The surface that the binder covers on its target, an NlpC/P60 domain-containing protein, spans two short helical stretches and the strands and loops beside them. It mixes exposed hydrophobic side chains with charged ones, and a 75-residue minibinder meets it mainly through its third and fourth helices. All structures and changes in binding described here are computed estimates, not measurements.

The target sequence is: MHRACTEFFGIEYNPKGWDCVDLTLAVQRKLFGRGFSVPEDRTQARRQQLNLFRQNLVHTSNPTTGDVALMRDTGRSRADHIGTVFIIGGELCILHTTERTDTLFTRARLLSDLGITLEDYYTWRS

The starting binder is: MTDEEIEGLSYEELKKELKKAVKELEKNKKKFSKKDKNLIKSAKLSVENDDDGDFTFYVELKYFFKKFQKILKKL

In silico complex, binder last:
């Protein structure tokens, strides 16, 4: 599972084509079989997919691979940064993309060193 | 060093070479874009905190080193 996630490394952040939501949708669809139809109008599809994610996610205090992390980036008034949780070598890691680093893992314990605050984790309703 | 040569590095060789590259890049940081500076910081954090040697991290460190070889050539 986590070996397949390496195909996403280094994909360039693009606010119009590859932001944290785009990455998360792609990861969940390709690696975890989650997702819905994607209309050609990306703006409307994004809102519809985020609403469906919210309907299907619940808070967890014990995140595991495939769960979603909610984060707040430096200077933002809202926690609107998301990524996918992977447990790698016993470490809780987040696969996410930012304007600063593009698509990479960050160990959750080191998010604050990058100016990112972990707000909460969500797991998928079964 | 070419991307193919980087793929052939052992994990220990890669960590050593990446740490050296990060130090060299930090000496010249005023020559770099904000994005490159942030990438260097992320790589430093990753390599300095890699104490278990998992294959996924090995692949990520190779990505950092390949990126930095291109940046160093611009100096």

Each trial edits the best design so far, called the incumbent. Residues belong to the binder unless assigned to the target.

The first trial puts alanine in place of Ser42, which grazes target Thr101 and Leu114, and aspartate in place of Glu48, which has no steady partner. The result is predicted to bind more tightly than the starting design and becomes the incumbent. Both positions keep much the same contacts, while Leu39, also on the third helix, now rests against target Thr101. Alanine may help by stabilizing the helix, but neither edit can be credited separately.

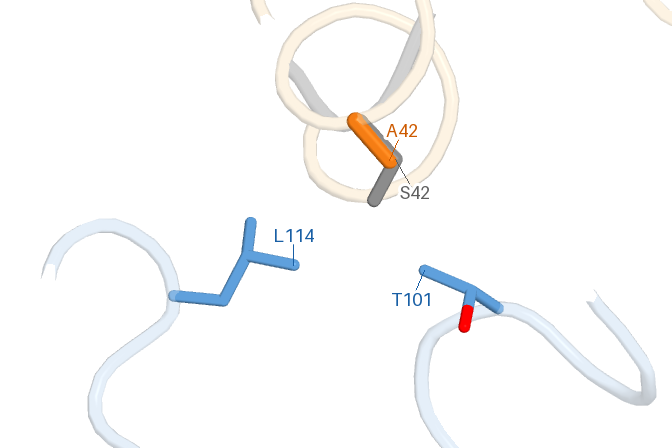
Alanine in place of Ser42 near target Thr101 and Leu114, with the old side chain gray, the new one orange and target residues blue. These views use one predicted model apiece and draw its polar contacts as dashes; the text counts only contacts that most of the models share.

Asparagine in place of Glu60 alters a fourth-helix residue that lies against target Phe9 and Phe105 and hydrogen-bonds to the latter's backbone. Compared with the incumbent, this binder shows a large predicted loss of affinity. No reliable complex emerges, though the shorter side chain may simply fail to span these contacts.

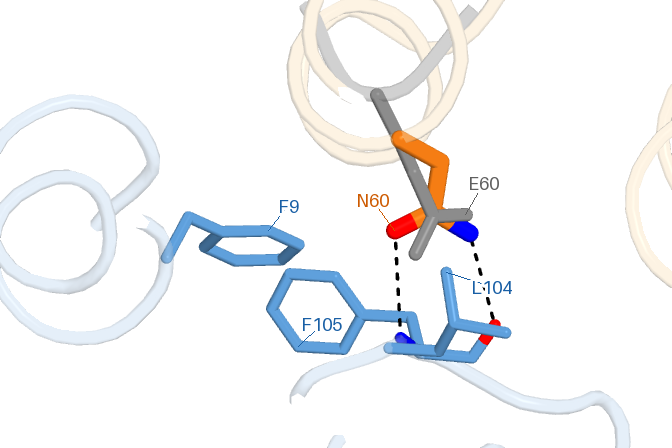
Asparagine in place of Glu60, with target Phe9, Leu104 and Phe105.

Valine in place of Leu39, which contacts target Thr101, comes with proline in place of Asp54, a loop residue against target Ile88. With these edits, predicted affinity falls sharply. The binder's placement is uncertain, so a poorer helix former at 39 and a stiffened loop at 54 both remain possible causes.

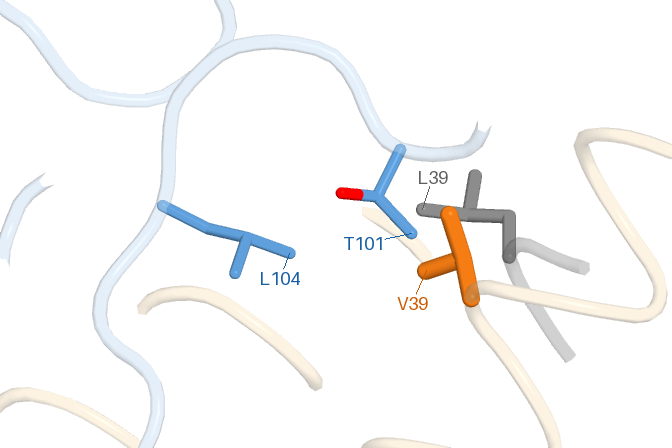
Valine in place of Leu39, with target Thr101 and Leu104.

Serine in place of Lys35 changes a third-helix residue that leans on target Arg100 and forms a salt bridge with target Asp102. This variant is predicted to be a weaker binder than the incumbent. Serine only brushes target Arg100, and the lost charge pair is the likely cost.

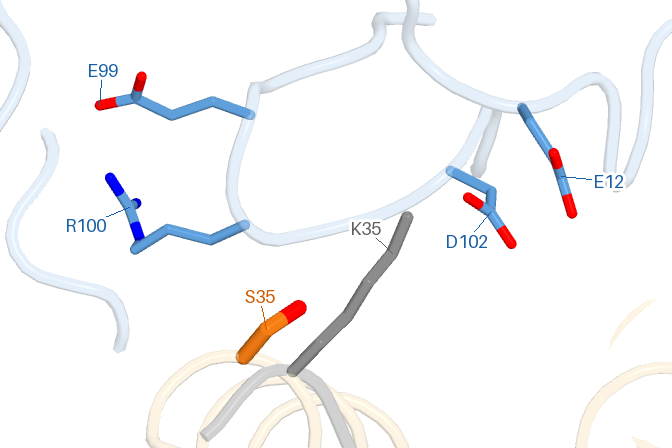
Serine in place of Lys35, with target Arg100 and Asp102.

Isoleucine in place of Ala42 enlarges a side chain in light contact with target Thr101 and Leu114. The edit is predicted to disfavor complex formation. Isoleucine engages both more fully, but Leu39 loses target Thr101 and Leu45 loses target Leu114, suggesting that the added bulk displaces its neighbors.

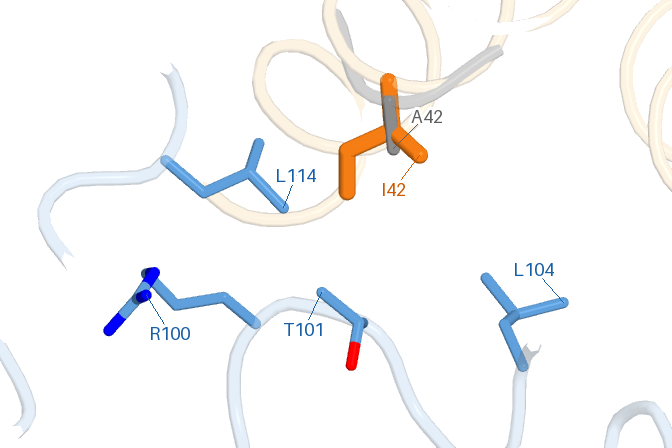
Isoleucine in place of Ala42, with target Thr101, Leu104 and Leu114.

Lysine in place of Glu60 reverses the charge beside target Phe9 and Phe105. The variant shows much poorer predicted binding. Lysine still touches target Phe105 and hydrogen-bonds to its backbone, but leaves target Phe9. Since neutral asparagine also fares badly, the site probably favors glutamate's combination of reach and negative charge.

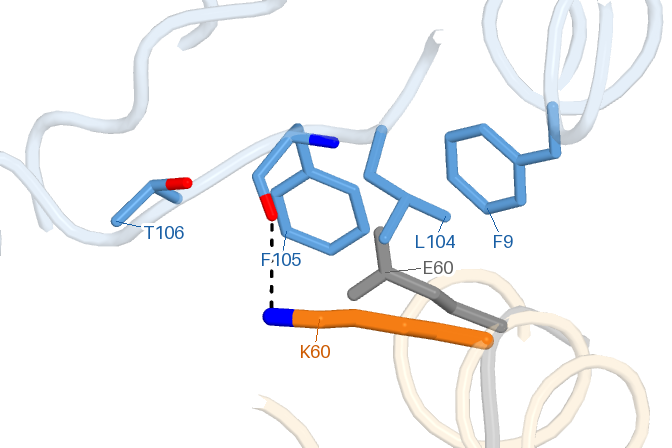
Lysine in place of Glu60, with target Phe9, Leu104 and Phe105.

Valine in place of Tyr63, a fourth-helix residue lying against target Gly10, is evaluated next. The resulting binder is predicted to be far tighter and becomes the incumbent. Valine sits against target Phe9, Lys67 reaches target Gly10 and hydrogen-bonds to its backbone, and Phe55 meets target Arg3, while Thr56 and Phe57 leave target Ile88. Removing the bulky ring plausibly lets the helix settle differently while keeping a hydrophobic contact.

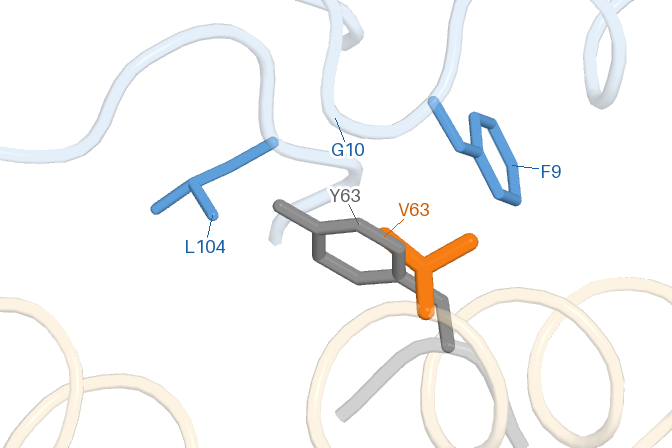
Valine in place of Tyr63, with target Phe9, Gly10 and Leu104.

Methionine in place of Leu39 and phenylalanine in place of Asp54 change the residues touching target Thr101 and Ile88, respectively. Relative to the incumbent, this binder shows a large computed loss of affinity. Both contacts persist, and the new ring also reaches target Gly89, but Phe57 loses target Phe105 and Glu60 loses its hydrogen bond to that residue's backbone. The pair may unseat the fourth helix.

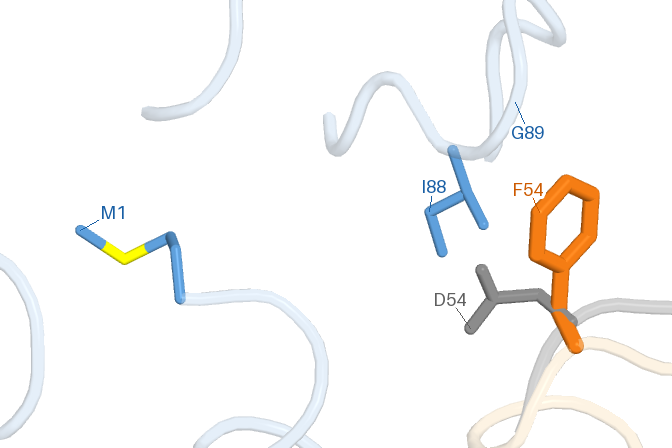
Phenylalanine in place of Asp54, with target Ile88 and Gly89.

Glycine in place of Asn38, which lies along target Arg100, is combined with glutamate in place of Asp54, beside target Ile88. With this pair, predicted affinity falls. Glycine only skims target Arg100 and Thr101, although the backbone of Leu39 now hydrogen-bonds to that of target Arg100, and glutamate extends to target Gly89. Glycine's cost to helix stability may outweigh these gains, but the edits are not separated.

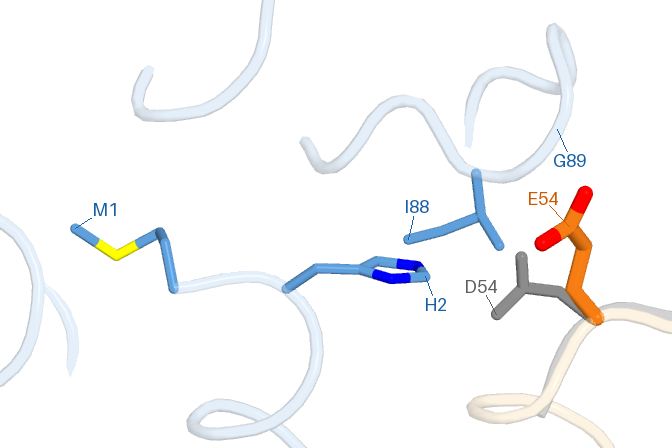
Glutamate in place of Asp54, with target Ile88 and Gly89.

Aspartate in place of Asn49 charges a third-helix residue that touches target Leu110 and hydrogen-bonds to target Arg109 through both side chain and backbone. The variant is expected to bind more weakly than the incumbent. Salt bridges to target Arg107 and Arg109 replace the hydrogen bonds. They may not repay the cost of stripping water from a charge next to a leucine.

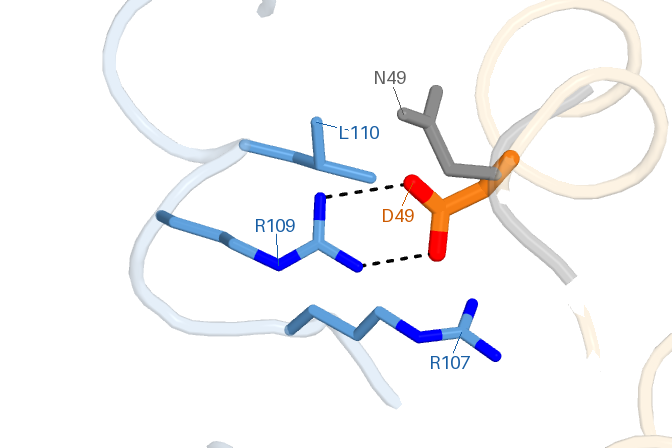
Aspartate in place of Asn49, with target Arg107, Arg109 and Leu110.

Proline in place of Thr56 alters a contact with target Phe9 and Phe105 near the start of the fourth helix. The edit likely leaves complex formation about as it was in the prediction, and the incumbent stays. Proline keeps both contacts and adds target His2 and Ile88, while Asn49 loses its backbone hydrogen bond. Proline is often tolerated in a helix's first turn, which may explain the neutrality.

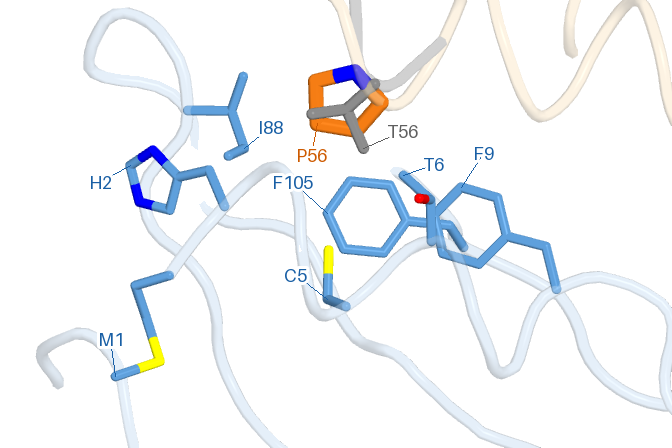
Proline in place of Thr56, with target His2, Phe9, Ile88 and Phe105.

Glycine in place of Val63 removes the side chain resting on target Phe9. The variant shows far poorer predicted binding, and its position on the target cannot be assigned with confidence. Taken with tyrosine, this suggests that the site needs a compact hydrophobic group, and that merely clearing space is insufficient.

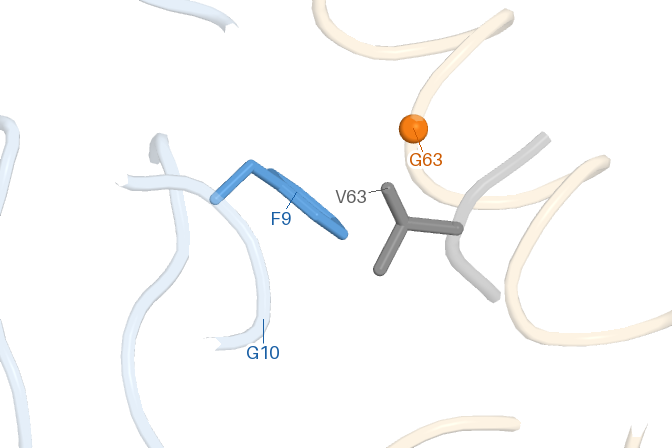
Glycine in place of Val63, with target Phe9 and Gly10.

The next trial evaluates glycine in place of Leu45, which sits on the third helix against target Asp113 and Leu114. The resulting binder is predicted to be much looser than the incumbent. Glycine just grazes target Leu110, and Lys41, Asn49 and Glu60 each lose a hydrogen bond, although Glu60 pairs with target Arg107. Leucine probably fills a hydrophobic recess that helps position the whole binder.

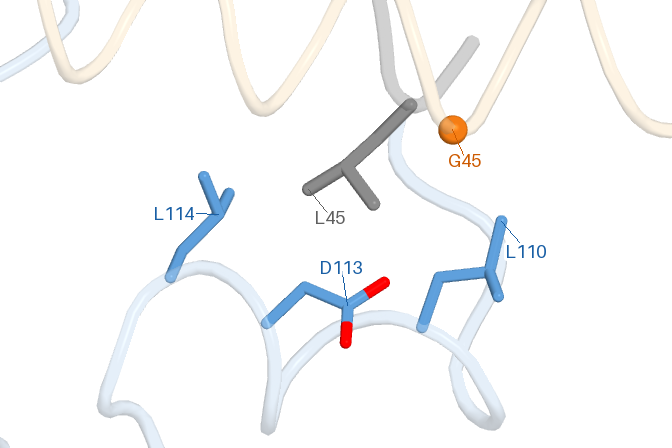
Glycine in place of Leu45, with target Leu110, Asp113 and Leu114.

Aspartate in place of Asn38, next to target Arg100, accompanies lysine in place of Asp50, a loop residue salt-bridged to target Arg107. Against the incumbent, this binder shows a large predicted loss of affinity. Aspartate makes only glancing contact with target Arg100 and Thr101, lysine finds no stable partner, and Asn49 and Glu60 lose hydrogen bonds. Charge reversal beside target Arg107 is a plausible cause, though it is not tested alone.

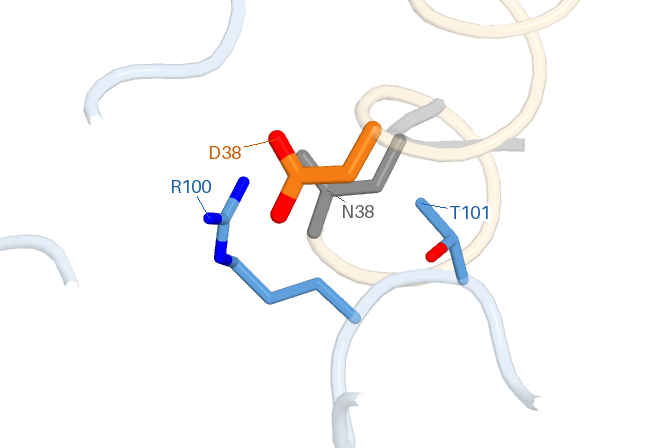
Aspartate in place of Asn38, with target Arg100 and Thr101.

Alanine in place of Ser46 removes a third-helix hydroxyl at the margin of target Arg107. With this edit, predicted affinity stays about where it was, and the incumbent is retained. The contact remains slight, so the hydroxyl seems dispensable. Asn49 again loses its backbone hydrogen bond without evident penalty.

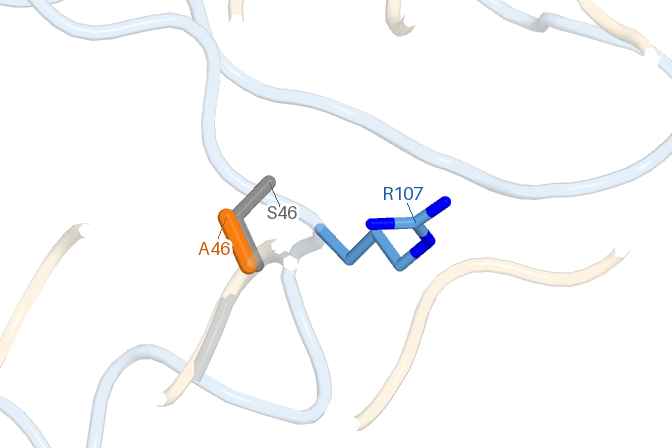
Alanine in place of Ser46, with target Arg107.

Phenylalanine in place of Leu45 brings an aromatic ring to the contact with target Asp113 and Leu114. This variant is predicted to be a far weaker binder than the incumbent. The ring touches target Leu110 and Asp113 but misses target Leu114. Glycine also loses that contact, so leucine's size and shape appear to matter beyond its hydrophobicity.

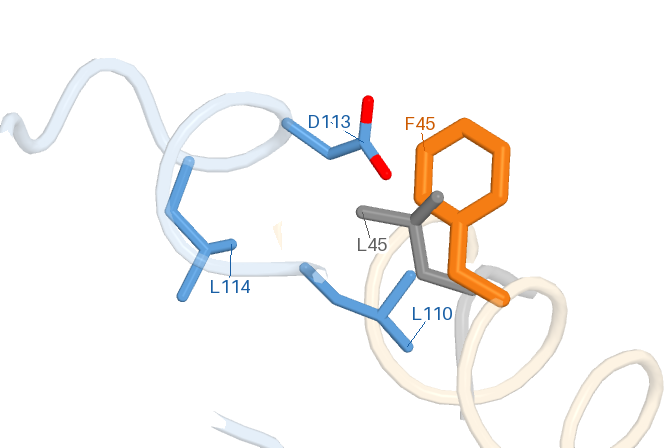
Phenylalanine in place of Leu45, with target Leu110, Asp113 and Leu114.

Proline in place of Val59, which contacts target Thr6 and Phe9, is paired with isoleucine in place of Val63, also against target Phe9. The edits are predicted to disfavor complex formation strongly, and no dependable binding geometry results. Proline lies deeper in the helix here than at 56 and may distort it, so the outcome says little about isoleucine itself.

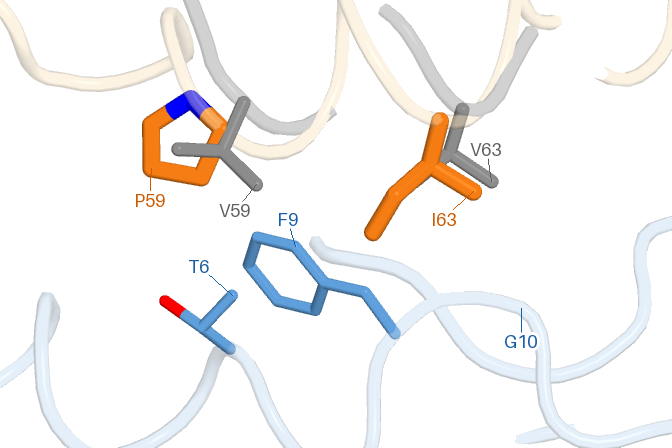
Proline in place of Val59 and isoleucine in place of Val63, with target Thr6, Phe9 and Gly10.

Histidine in place of Leu45, against target Asp113 and Leu114, comes with glutamate in place of Phe57, a fourth-helix residue against target Cys93, Phe105 and Arg107. The variant shows much poorer computed binding, with no well-defined arrangement of the two proteins. Each edit makes a hydrophobic contact polar, and either could be responsible.

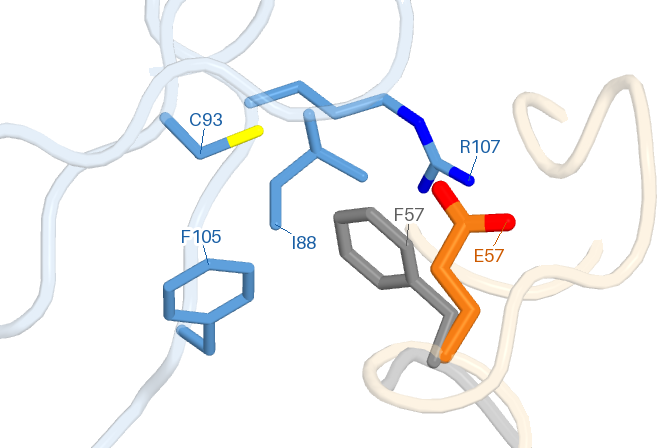
Glutamate in place of Phe57, laid onto the earlier design's pose, with target Ile88, Cys93, Phe105 and Arg107.

Leucine in place of Lys41, a third-helix residue hydrogen-bonded to the backbone of target Asp113, is evaluated with aspartate in place of Ser46, which brushes target Arg107. The result is predicted to bind more loosely than the incumbent. Leucine meets target Leu114 and aspartate forms a salt bridge with target Arg107. The lost hydrogen bond or crowding of negative charge near Asp50 may offset both, but the contacts do not settle the matter.

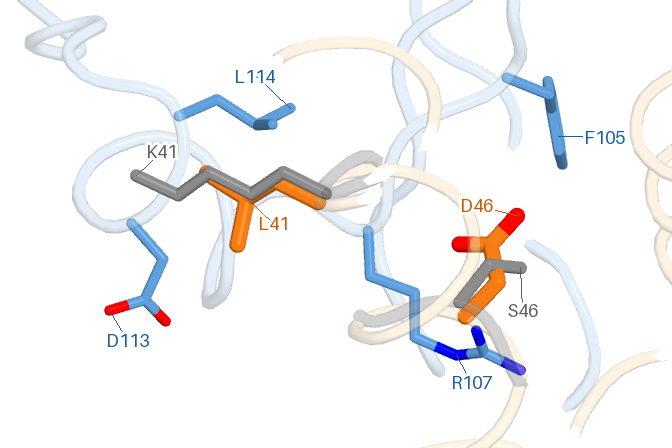
Leucine in place of Lys41 and aspartate in place of Ser46, with target Arg107, Asp113 and Leu114.

The best design overall carries alanine in place of Ser42, aspartate in place of Glu48 and valine in place of Tyr63. Its modelled interface is confident, and it is predicted to bind far better than the starting design.

Its sequence is: MTDEEIEGLSYEELKKELKKAVKELEKNKKKFSKKDKNLIKAAKLSVDNDDDGDFTFYVELKVFFKKFQKILKKL

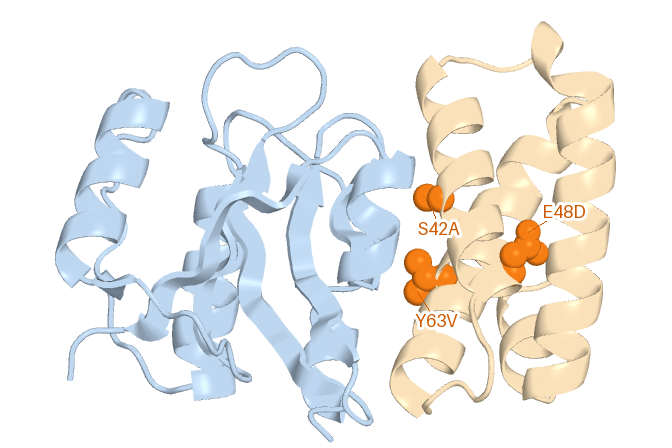
The whole final complex, with the target pale blue, the binder pale orange and the side chains that differ from the start as orange spheres.

Against this target, the predictions favor closely fitted hydrophobic side chains: valine at 63 on target Phe9, leucine at 45 on target Leu114, and a small residue at 42 that leaves its neighbors room. Phe57 and Val59 extend this hydrophobic face, though neither is tested alone. Among polar positions, they favor glutamate at 60 against target Phe105, lysine at 35 opposite target Asp102, and neutral asparagine at 49 beside target Arg109. More tentatively, they support keeping Asp50 paired with target Arg107 and Lys41 bonded to the backbone of target Asp113. Position 46 tolerates alanine, and 56 tolerates proline. The predictions argue against glycine or an aromatic ring at 45 or 63, added bulk at 42 and probably proline within a helix, and they caution that a new salt bridge or extra contact need not improve binding.